The target is the ATP-dependent Clp protease adapter protein ClpS from Nitrospirota.

Target sequence: MTPLLLPDTRIESREDSQIEQIPLYKIIFLNDDVTTMDFVVKILILVFKREKMTAVRLMLDVHHNGSAVVDVMPLEQAEFRQQQTHSMARKAGYPLRCIIEPA

Starting nanobody (both chains are numbered sequentially): QVQLQESGGGLVMTGGSLRLSCAVSGRTSSVYKMAWFRQAPGKEREFVSGMNLYSGSTYSADSVKDRFTISRDKTKNTVYLQMNSLKPEDTAVYYCAADLGGFDFISREDILYDYWGQGTQVTVSS

The predicted pose of the binder on its target:
Amino acid sequence: MTPLLLPDTRIESREDSQIEQIPLYKIIFLNDDVTTMDFVVKILILVFKREKMTAVRLMLDVHHNGSAVVDVMPLEQAEFRQQQTHSMARKAGYPLRCIIEPA
Amino acid sequence: QVQLQESGGGLVMTGGSLRLSCAVSGRTSSVYKMAWFRQAPGKEREFVSGMNLYSGSTYSADSVKDRFTISRDKTKNTVYLQMNSLKPEDTAVYYCAADLGGFDFISREDILYDYWGQGTQVTVSS
Repeated sequence: MTPLLLPDTRIESREDSQIEQIPLYKIIFLNDDVTTMDFVVKILILVFKREKMTAVRLMLDVHHNGSAVVDVMPLEQAEFRQQQTHSMARKAGYPLRCIIEPA
Repeated sequence: QVQLQESGGGLVMTGGSLRLSCAVSGRTSSVYKMAWFRQAPGKEREFVSGMNLYSGSTYSADSVKDRFTISRDKTKNTVYLQMNSLKPEDTAVYYCAADLGGFDFISREDILYDYWGQGTQVTVSS
């Protein structure tokens, strides 16, 4: 039988929650009339590390709804992925855009 | 669960023809799209021609669309690439690939294909 201990209520710090305060941002793909469906899937797999079936579902959401959230991450990482997406798209001749908004 | 085996490659003179075959085995009823890709030494793998096995629709890269034809023999589970008017720049290893995804959009990107054959060499000489 574990002895009954009275809890010690002395709590000296409240700062242990700082990690939970890191702001997260949505990455939103925007539909356009030039970028092909298979290219969008390629980007979602290569840049955002999505499995193929998930990437296809996200691409269909972008196509059917005009836009879709494809990932959520800290701002600096979101900006890096946005730059990768735009760079790859422009090299391939596509106007694909993604935007970043607070989650 | 799907196996692909290419055959029919070889050496041919400029202006000649070859027919490549891709024998499909395993879970063949699950295959939705088939495509041919090629890769020349030192170059990226590129799309050649593809077929939606459900609708029968085909699509080909602009560089080959007047010379190459993809087709299928349903009874043999075999897909073909008829290559006519061959040029030295057609020299490459040719691969067949299968997509089981079931989505109805044109798939030219190699990352969309789940299963791949070993490849067959095509060499076009002057």

All structures and changes in binding described here are computed predictions rather than measurements.

## Step 1: positions 108 and 111

The nanobody carrying Arg108→His and Ile111→Leu in its CDR3 loop is predicted to associate with ClpS far less readily than the starting sequence, which remains the working design. Originally, Arg108 makes a salt bridge and a backbone hydrogen bond with target Asp38, while Ile111 rests against target Lys42, Ile45 and Leu46. Histidine is mostly uncharged and leucine branches differently, so either could disturb the fit, but the variant has no reliable pose to inspect.

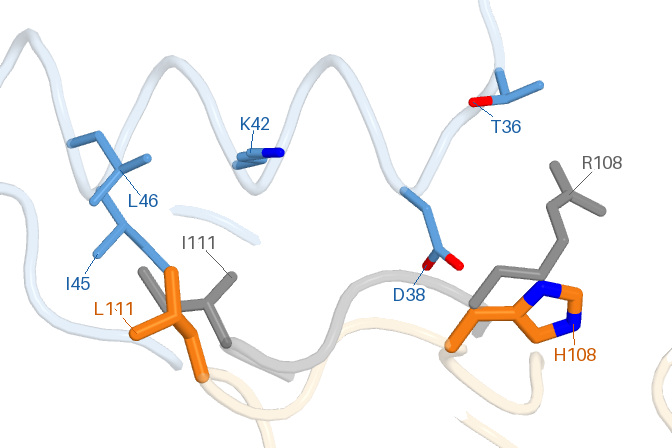
Arg108→His and Ile111→Leu (old side chains gray, new ones orange) with target Asp38, Lys42, Ile45 and Leu46 (blue). Only one of the repeated predictions is pictured each time, with dashes for its possible hydrogen bonds; the description keeps to bonds found in a majority of the models.

## Step 2: positions 105 and 111

The Phe105→Met, Ile111→Glu variant is expected to bind much less tightly than the working design. Phe105 lies on a largely nonpolar helical surface formed by target Met37, Asp38, Val56 and Met59. Methionine gives up the flat ring, and glutamate brings a charge to the hydrophobic site of Ile111. Both are plausible costs, although the variant cannot be placed with confidence.

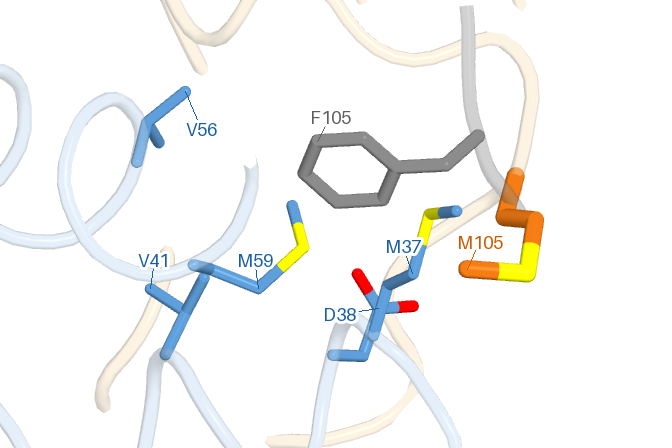
Phe105→Met with target Met37, Asp38, Val56 and Met59.

## Step 3: positions 105 and 106

With Phe105→Leu and Ile106→His, predicted binding goes down sharply. Leu105 still meets target Met37 and Met59 but no longer reaches Asp38 or Val56. Binder residue 106 only grazes target Asp38, before and after. The lost contacts suggest that a smaller hydrophobic side chain cannot cover the phenylalanine's site, though the mutations are not tested separately.

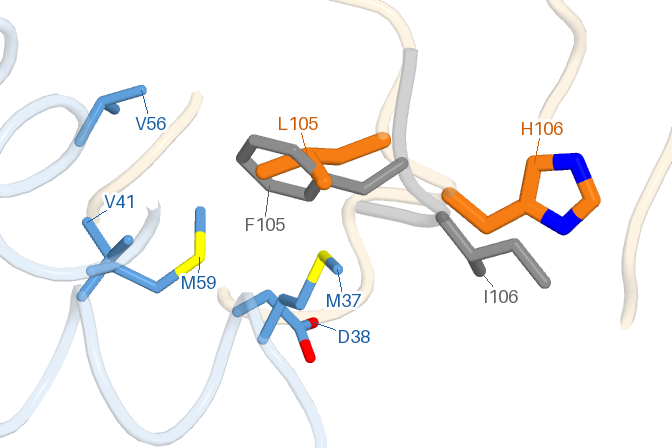
Phe105→Leu and Ile106→His with target Met37, Asp38, Val56 and Met59.

## Step 4: positions 54 and 102

The variant combining Tyr54→Arg in CDR2 with Gly102→Pro in CDR3 shows a gain in computed affinity. Neither position holds a steady contact with ClpS before or after, so the contacts do not explain the gain. Proline may restrain the loop where glycine leaves it flexible, but the arginine's added charge could also contribute. Both mutations are carried forward into the working design.

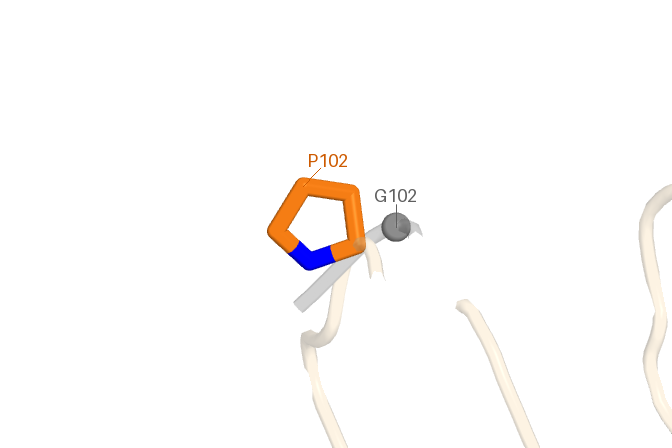
Gly102→Pro, with no target residue near enough to be drawn.

## Step 5: positions 111 and 112

When Ile111→Trp and Leu112→Asp are introduced, the modelled complex is far weaker. Leu112 normally sits against target Asp38 and Val41 and makes a backbone hydrogen bond to target Lys52. Aspartate would put a negative charge beside that of target Asp38, and tryptophan may be too bulky for the isoleucine's site. No dependable pose emerges to check either idea.

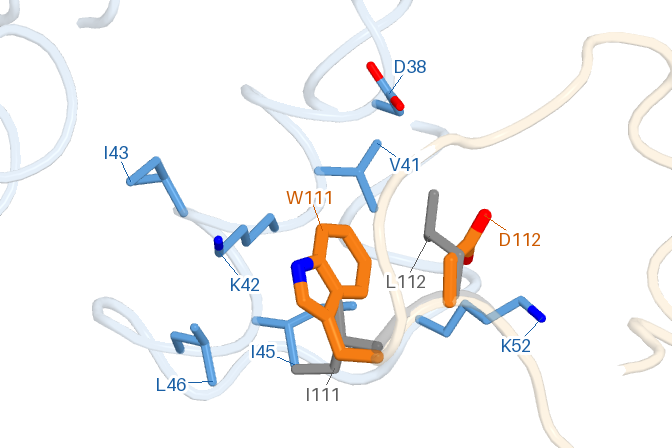
Ile111→Trp and Leu112→Asp, overlaid on the earlier pose, with target Asp38, Val41, Lys42 and Ile45.

## Step 6: positions 105 and 111

The Phe105→Glu, Ile111→Trp variant is predicted to associate far less readily than the working design, and its placement is uncertain. Glutamate would replace a ring with a carboxylate near target Asp38, Val56 and Met59, while tryptophan could crowd target Ile45 and Leu46. Two hydrophobic contacts are probably compromised at once.

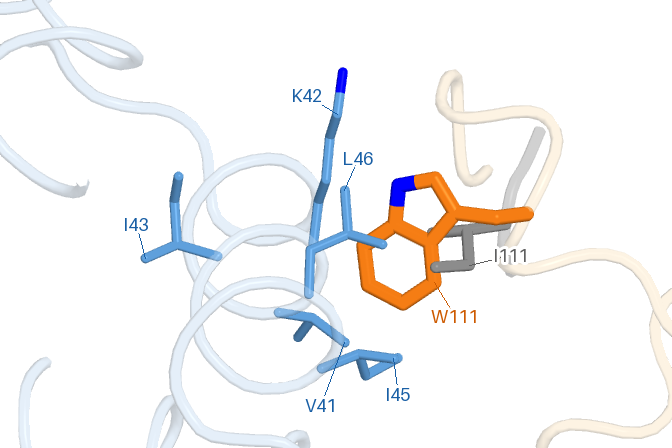
Ile111→Trp, overlaid on the earlier pose, with target Lys42, Ile45 and Leu46.

## Step 7: positions 105 and 111

The Phe105→Tyr, Ile111→Phe variant should, by prediction, bind much less tightly. Tyr105 keeps the ring's contacts and adds hydrogen bonds to the backbone and side chain of target Asp38, whereas Phe111 loses target Leu46. Binder Pro102 now meets target Met53, and binder Ser107 hydrogen-bonds to target Asp38.

However, binder Arg108 loses its salt bridge, and binder Glu109 loses both its backbone hydrogen bond to target Asp38 and its packing against target Lys42. The larger side chains appear to reseat the loop, at a cost that the new bonds do not repay.

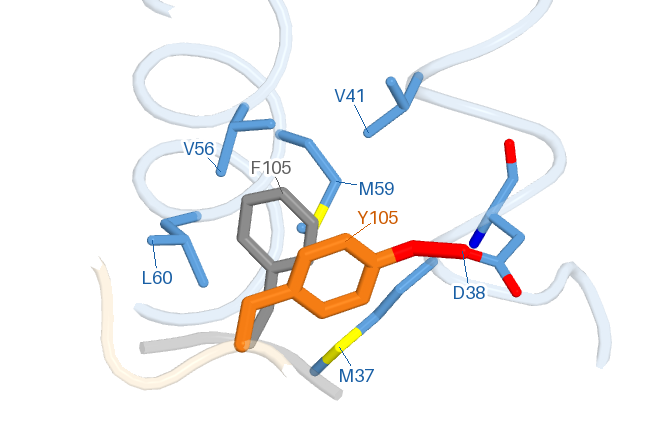
Phe105→Tyr, with the old binder overlaid on the new pose, beside target Met37, Asp38, Val56 and Met59.

## Step 8: positions 106 and 107

For Ile106→Arg with Ser107→Arg, predicted binding falls steeply. Both original residues only brush target Asp38, and the variant has no trustworthy pose, so contacts offer little explanation. Together with binder Arg108, the mutations create three consecutive arginines, whose bulk and mutual repulsion may distort the loop.

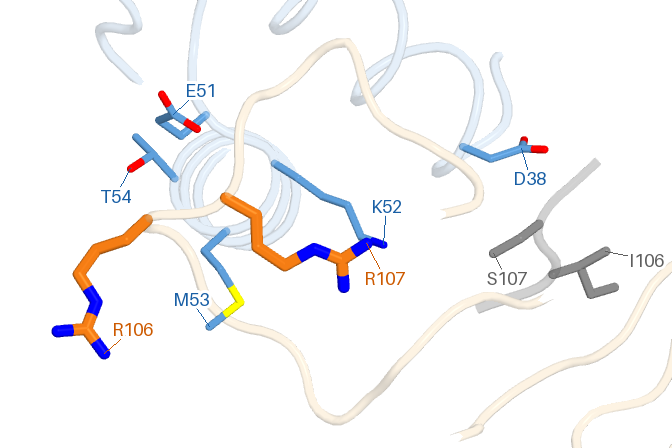
Ile106→Arg and Ser107→Arg, overlaid on the earlier pose, with target Asp38, Glu51, Lys52 and Met53.

## Step 9: positions 99 and 101

The Asp99→Asn, Gly101→Gln variant shows essentially no change in computed affinity. The salt bridge from Asp99 to target Lys52 becomes a hydrogen bond from Asn99. Where glycine has no lasting contact, Gln101 hydrogen-bonds to the same lysine and leans on it and on target Met53. These additions may offset the lost charge pair. Neither mutation is retained.

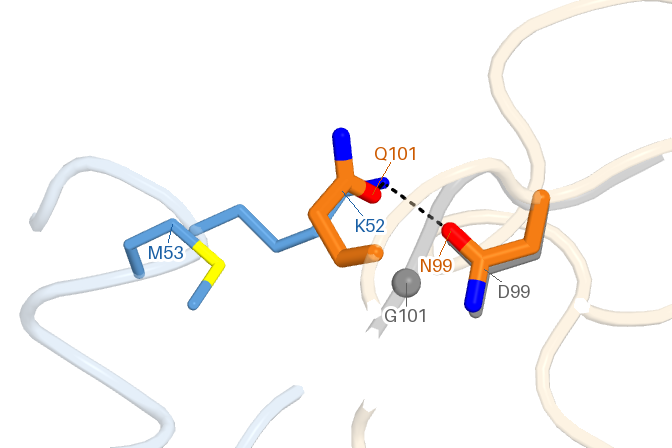
Asp99→Asn and Gly101→Gln with target Lys52 and Met53.

## Step 10: positions 99 and 103

When Asp99→Val and Phe103→Leu are introduced, the predicted complex is weaker. Valine cannot pair with target Lys52. Phe103 covers target Lys52, Met53 and Val56 in the working design, but Leu103 only skims the lysine. Elsewhere, binder Phe105 gains target Val41, binder Ser107 gains hydrogen bonds to target Asp38, and binder Arg108 loses its salt bridge. The thinner contact around target Lys52 is a likely cause.

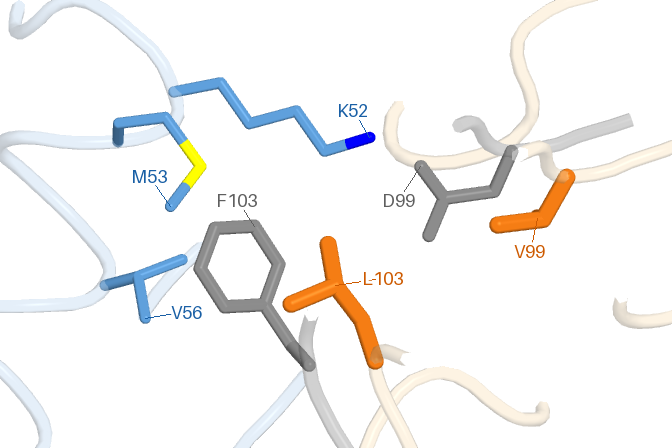
Asp99→Val and Phe103→Leu with target Lys52, Met53 and Val56.

## Step 11: positions 105 and 108

The Phe105→Tyr, Arg108→Tyr variant is expected to bind far less tightly than the working design. Tyr105 retains target Asp38 and Val56 but leaves Met37 and Met59. Tyr108 keeps the backbone hydrogen bond to target Asp38, while losing the arginine's salt bridge there and its hydrogen bond and packing with target Thr36. Both positions shed contacts, so either could be responsible.

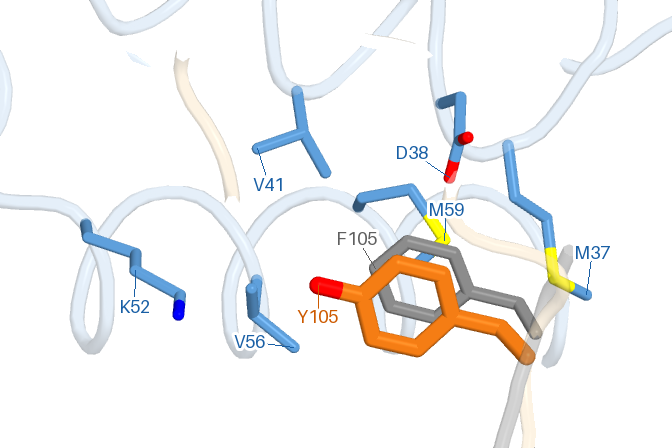
Phe105→Tyr with target Met37, Asp38, Val56 and Met59.

## Step 12: positions 103 and 106

With Phe103→Tyr and Ile106→His, predicted binding goes up. Tyr103 preserves the ring's contacts with target Lys52, Met53 and Val56 and adds a hydrogen bond to the lysine. His106, like the isoleucine, scarcely reaches target Asp38. The gain comes even though binder Arg108 loses its salt bridge to that aspartate.

An added polar bond with the ring's packing intact is a reasonable explanation, although histidine may also contribute. Both mutations join the working design.

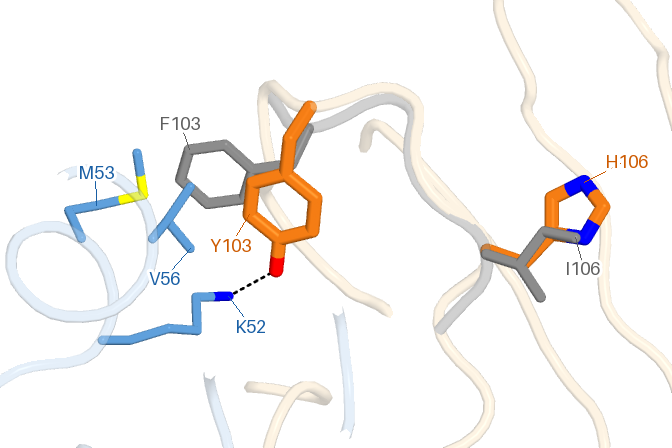
Phe103→Tyr and Ile106→His with target Lys52, Met53 and Val56.

## Step 13: positions 102 and 103

The Pro102→Trp, Tyr103→Gln variant shows a large loss in computed affinity. Despite its size, Trp102 makes only the same glancing contact with target Met53 as proline. Gln103 lies against target Val56 and Leu60, giving up Lys52 and Met53, and binder Leu112 also stops packing against that lysine. Removing the aromatic ring, the proline's restraint or both may account for the result.

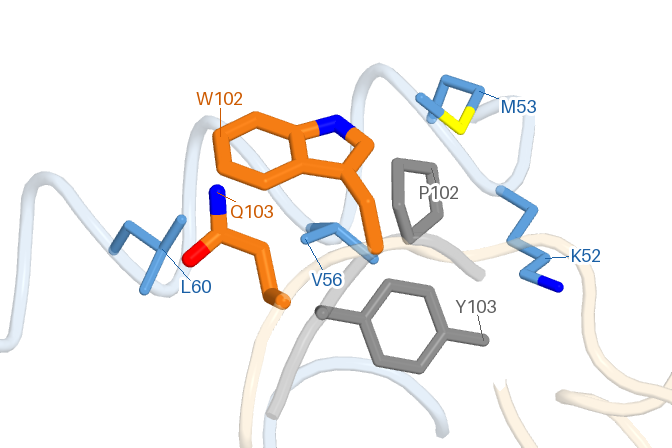
Pro102→Trp and Tyr103→Gln with target Lys52, Met53, Val56 and Leu60.

## Step 14: positions 107 and 108

The Ser107→Gln, Arg108→Pro variant is predicted to associate much less readily, with no well-defined pose. In the working design, Ser107 is marginal to the interface and Arg108 holds target Asp38 through a backbone hydrogen bond. Proline lacks an amide hydrogen and restricts the main chain, so it may break this bond or bend the loop.

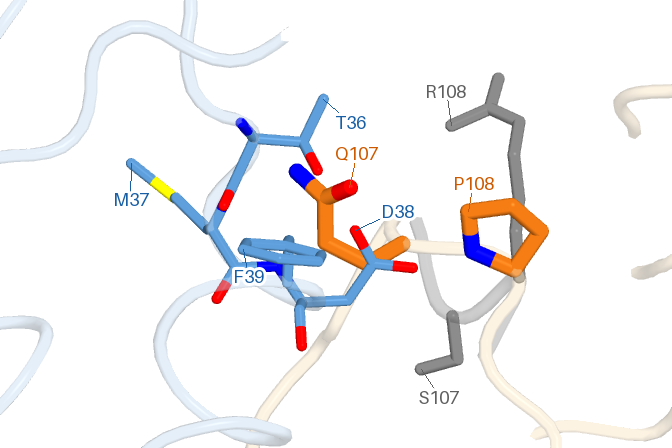
Ser107→Gln and Arg108→Pro, overlaid on the earlier pose, with target Thr36, Met37, Asp38 and Phe39.

## Step 15: positions 99 and 105

The Asp99→Asn, Phe105→Asn variant is expected to bind far less tightly, and it cannot be positioned reliably. Asn99 removes a charge partner of target Lys52, while Asn105 is small and polar for the surface around target Met37, Val56 and Met59. The tolerance of Asn99 in step 9 points toward position 105, although Gln101 may compensate in that earlier variant.

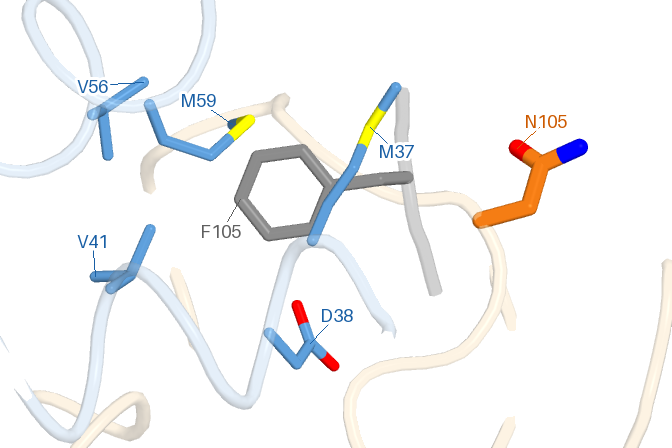
Phe105→Asn with target Met37, Asp38, Val56 and Met59.

## Step 16: positions 103 and 112

For Tyr103→Leu with Leu112→Met, predicted binding drops greatly. Leu103 touches only target Val56, losing Met53 and all contact with Lys52. Met112 keeps target Asp38, Val41 and the backbone hydrogen bond to Lys52, but no longer rests against the lysine. The pose shifts and binder Phe105 loses target Val56, suggesting that even exchanges that stay hydrophobic can unsettle neighbouring contacts.

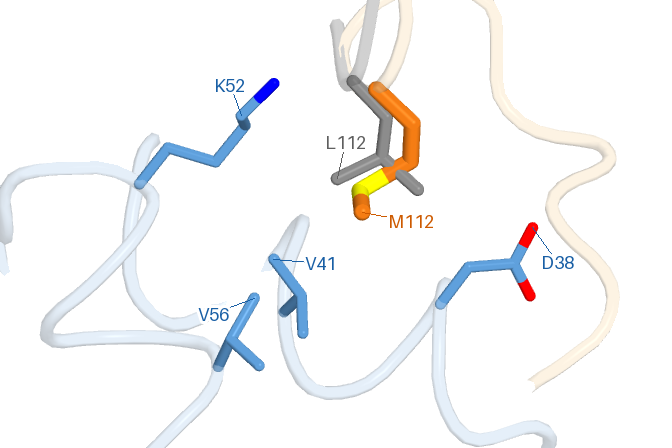
Leu112→Met with target Asp38, Val41, Lys52 and Val56.

## Step 17: positions 103 and 111

The Tyr103→Phe, Ile111→Thr variant shows a large loss in predicted affinity. Phe103 keeps the ring's packing but forfeits the hydrogen bond to target Lys52. Thr111 still meets target Lys42, Ile45 and Leu46, yet offers less nonpolar surface and brings a hydroxyl to a hydrophobic site. Either change may matter, since keeping the same neighbours does not ensure an equally favorable contact.

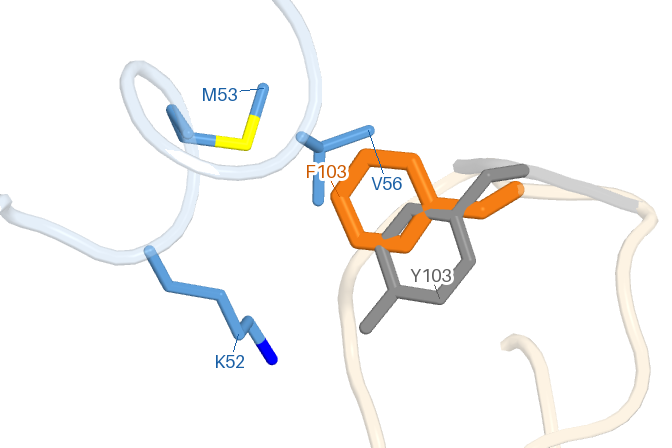
Tyr103→Phe with target Lys52, Met53 and Val56.

## Step 18: positions 107 and 111

When Ser107→Tyr and Ile111→Phe are introduced, the modelled complex is much weaker. Tyr107, like serine, stays at the fringe of target Asp38. Phe111 keeps target Lys42 and Ile45 but loses Leu46, as in step 7, which suggests that a flat ring fits this site poorly. Binder Tyr103 also loses its hydrogen bond and packing with target Lys52.

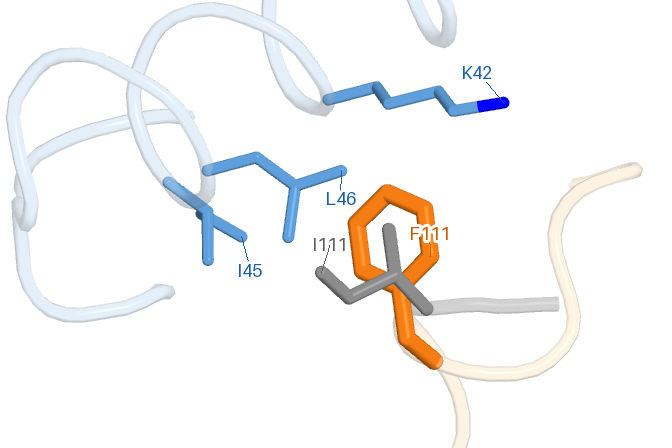
Ile111→Phe with target Lys42, Ile45 and Leu46.

## Step 19: positions 109 and 111

The Glu109→Trp, Ile111→Val variant is predicted to associate far less readily than the working design. Glu109 forms a salt bridge with target Lys42 and a backbone hydrogen bond with target Asp38, and lies against both. Tryptophan would relieve the like-charge approach to the aspartate but abolish the salt bridge, while valine shortens a hydrophobic contact. Without a credible pose, the cause remains uncertain.

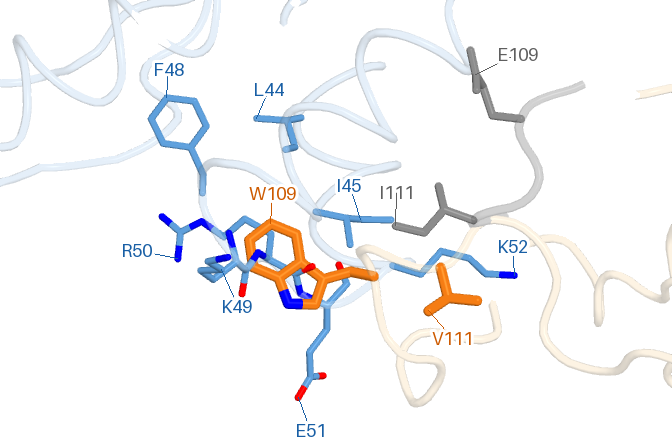
Glu109→Trp and Ile111→Val, overlaid on the earlier pose, with target Leu44, Ile45, Phe48 and Lys52.

## The final design

The best design is that of step 12, carrying Tyr54→Arg, Gly102→Pro, Phe103→Tyr and Ile106→His. It is predicted to bind far better than the starting nanobody, and its interface is modelled with confidence.

Final sequence: QVQLQESGGGLVMTGGSLRLSCAVSGRTSSVYKMAWFRQAPGKEREFVSGMNLRSGSTYSADSVKDRFTISRDKTKNTVYLQMNSLKPEDTAVYYCAADLGPYDFHSREDILYDYWGQGTQVTVSS

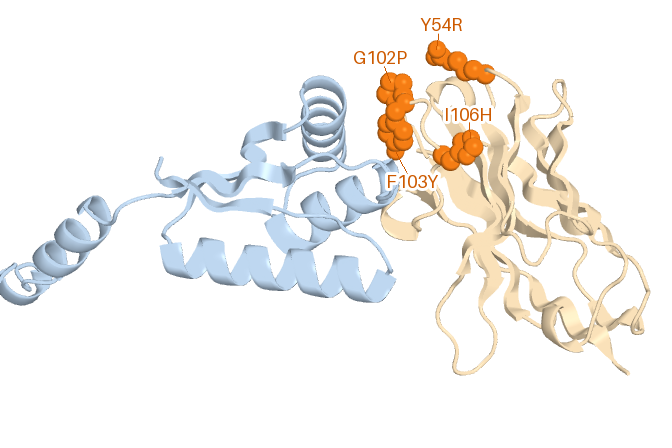
The final complex, with ClpS pale blue, the nanobody pale orange and the side chains that differ from the start as orange spheres.

## What ClpS wants from a binder

The predictions favor a CDR3 that lays closely fitting hydrophobic side chains on the target's helices. These are phenylalanine at 105 over target Met37, Val56 and Met59, isoleucine at 111 against target Lys42, Ile45 and Leu46, and leucine at 112 by target Val41. Every variant altering one of them fares far worse, even with a conservative replacement, although each also carries a second mutation.

Around this core, the predictions favor polar partners for the target's charges. Target Lys52 forms salt bridges with binder Asp99 and Asp114, and position 103 is best served by an aromatic ring, with tyrosine adding a hydrogen bond to that lysine. Target Lys42 pairs with binder Glu109. Target Asp38 takes backbone hydrogen bonds from binder Arg108 and Glu109, while its salt bridge with the arginine appears dispensable. Binder Arg54, Pro102 and His106 accompany the gains with little or no direct contact.

The predictions argue against charge or altered size in the hydrophobic core, loss of the ring at 103, proline at 108 and bulky residues at 107 or 109. They favor a new hydrogen bond when the existing packing survives it.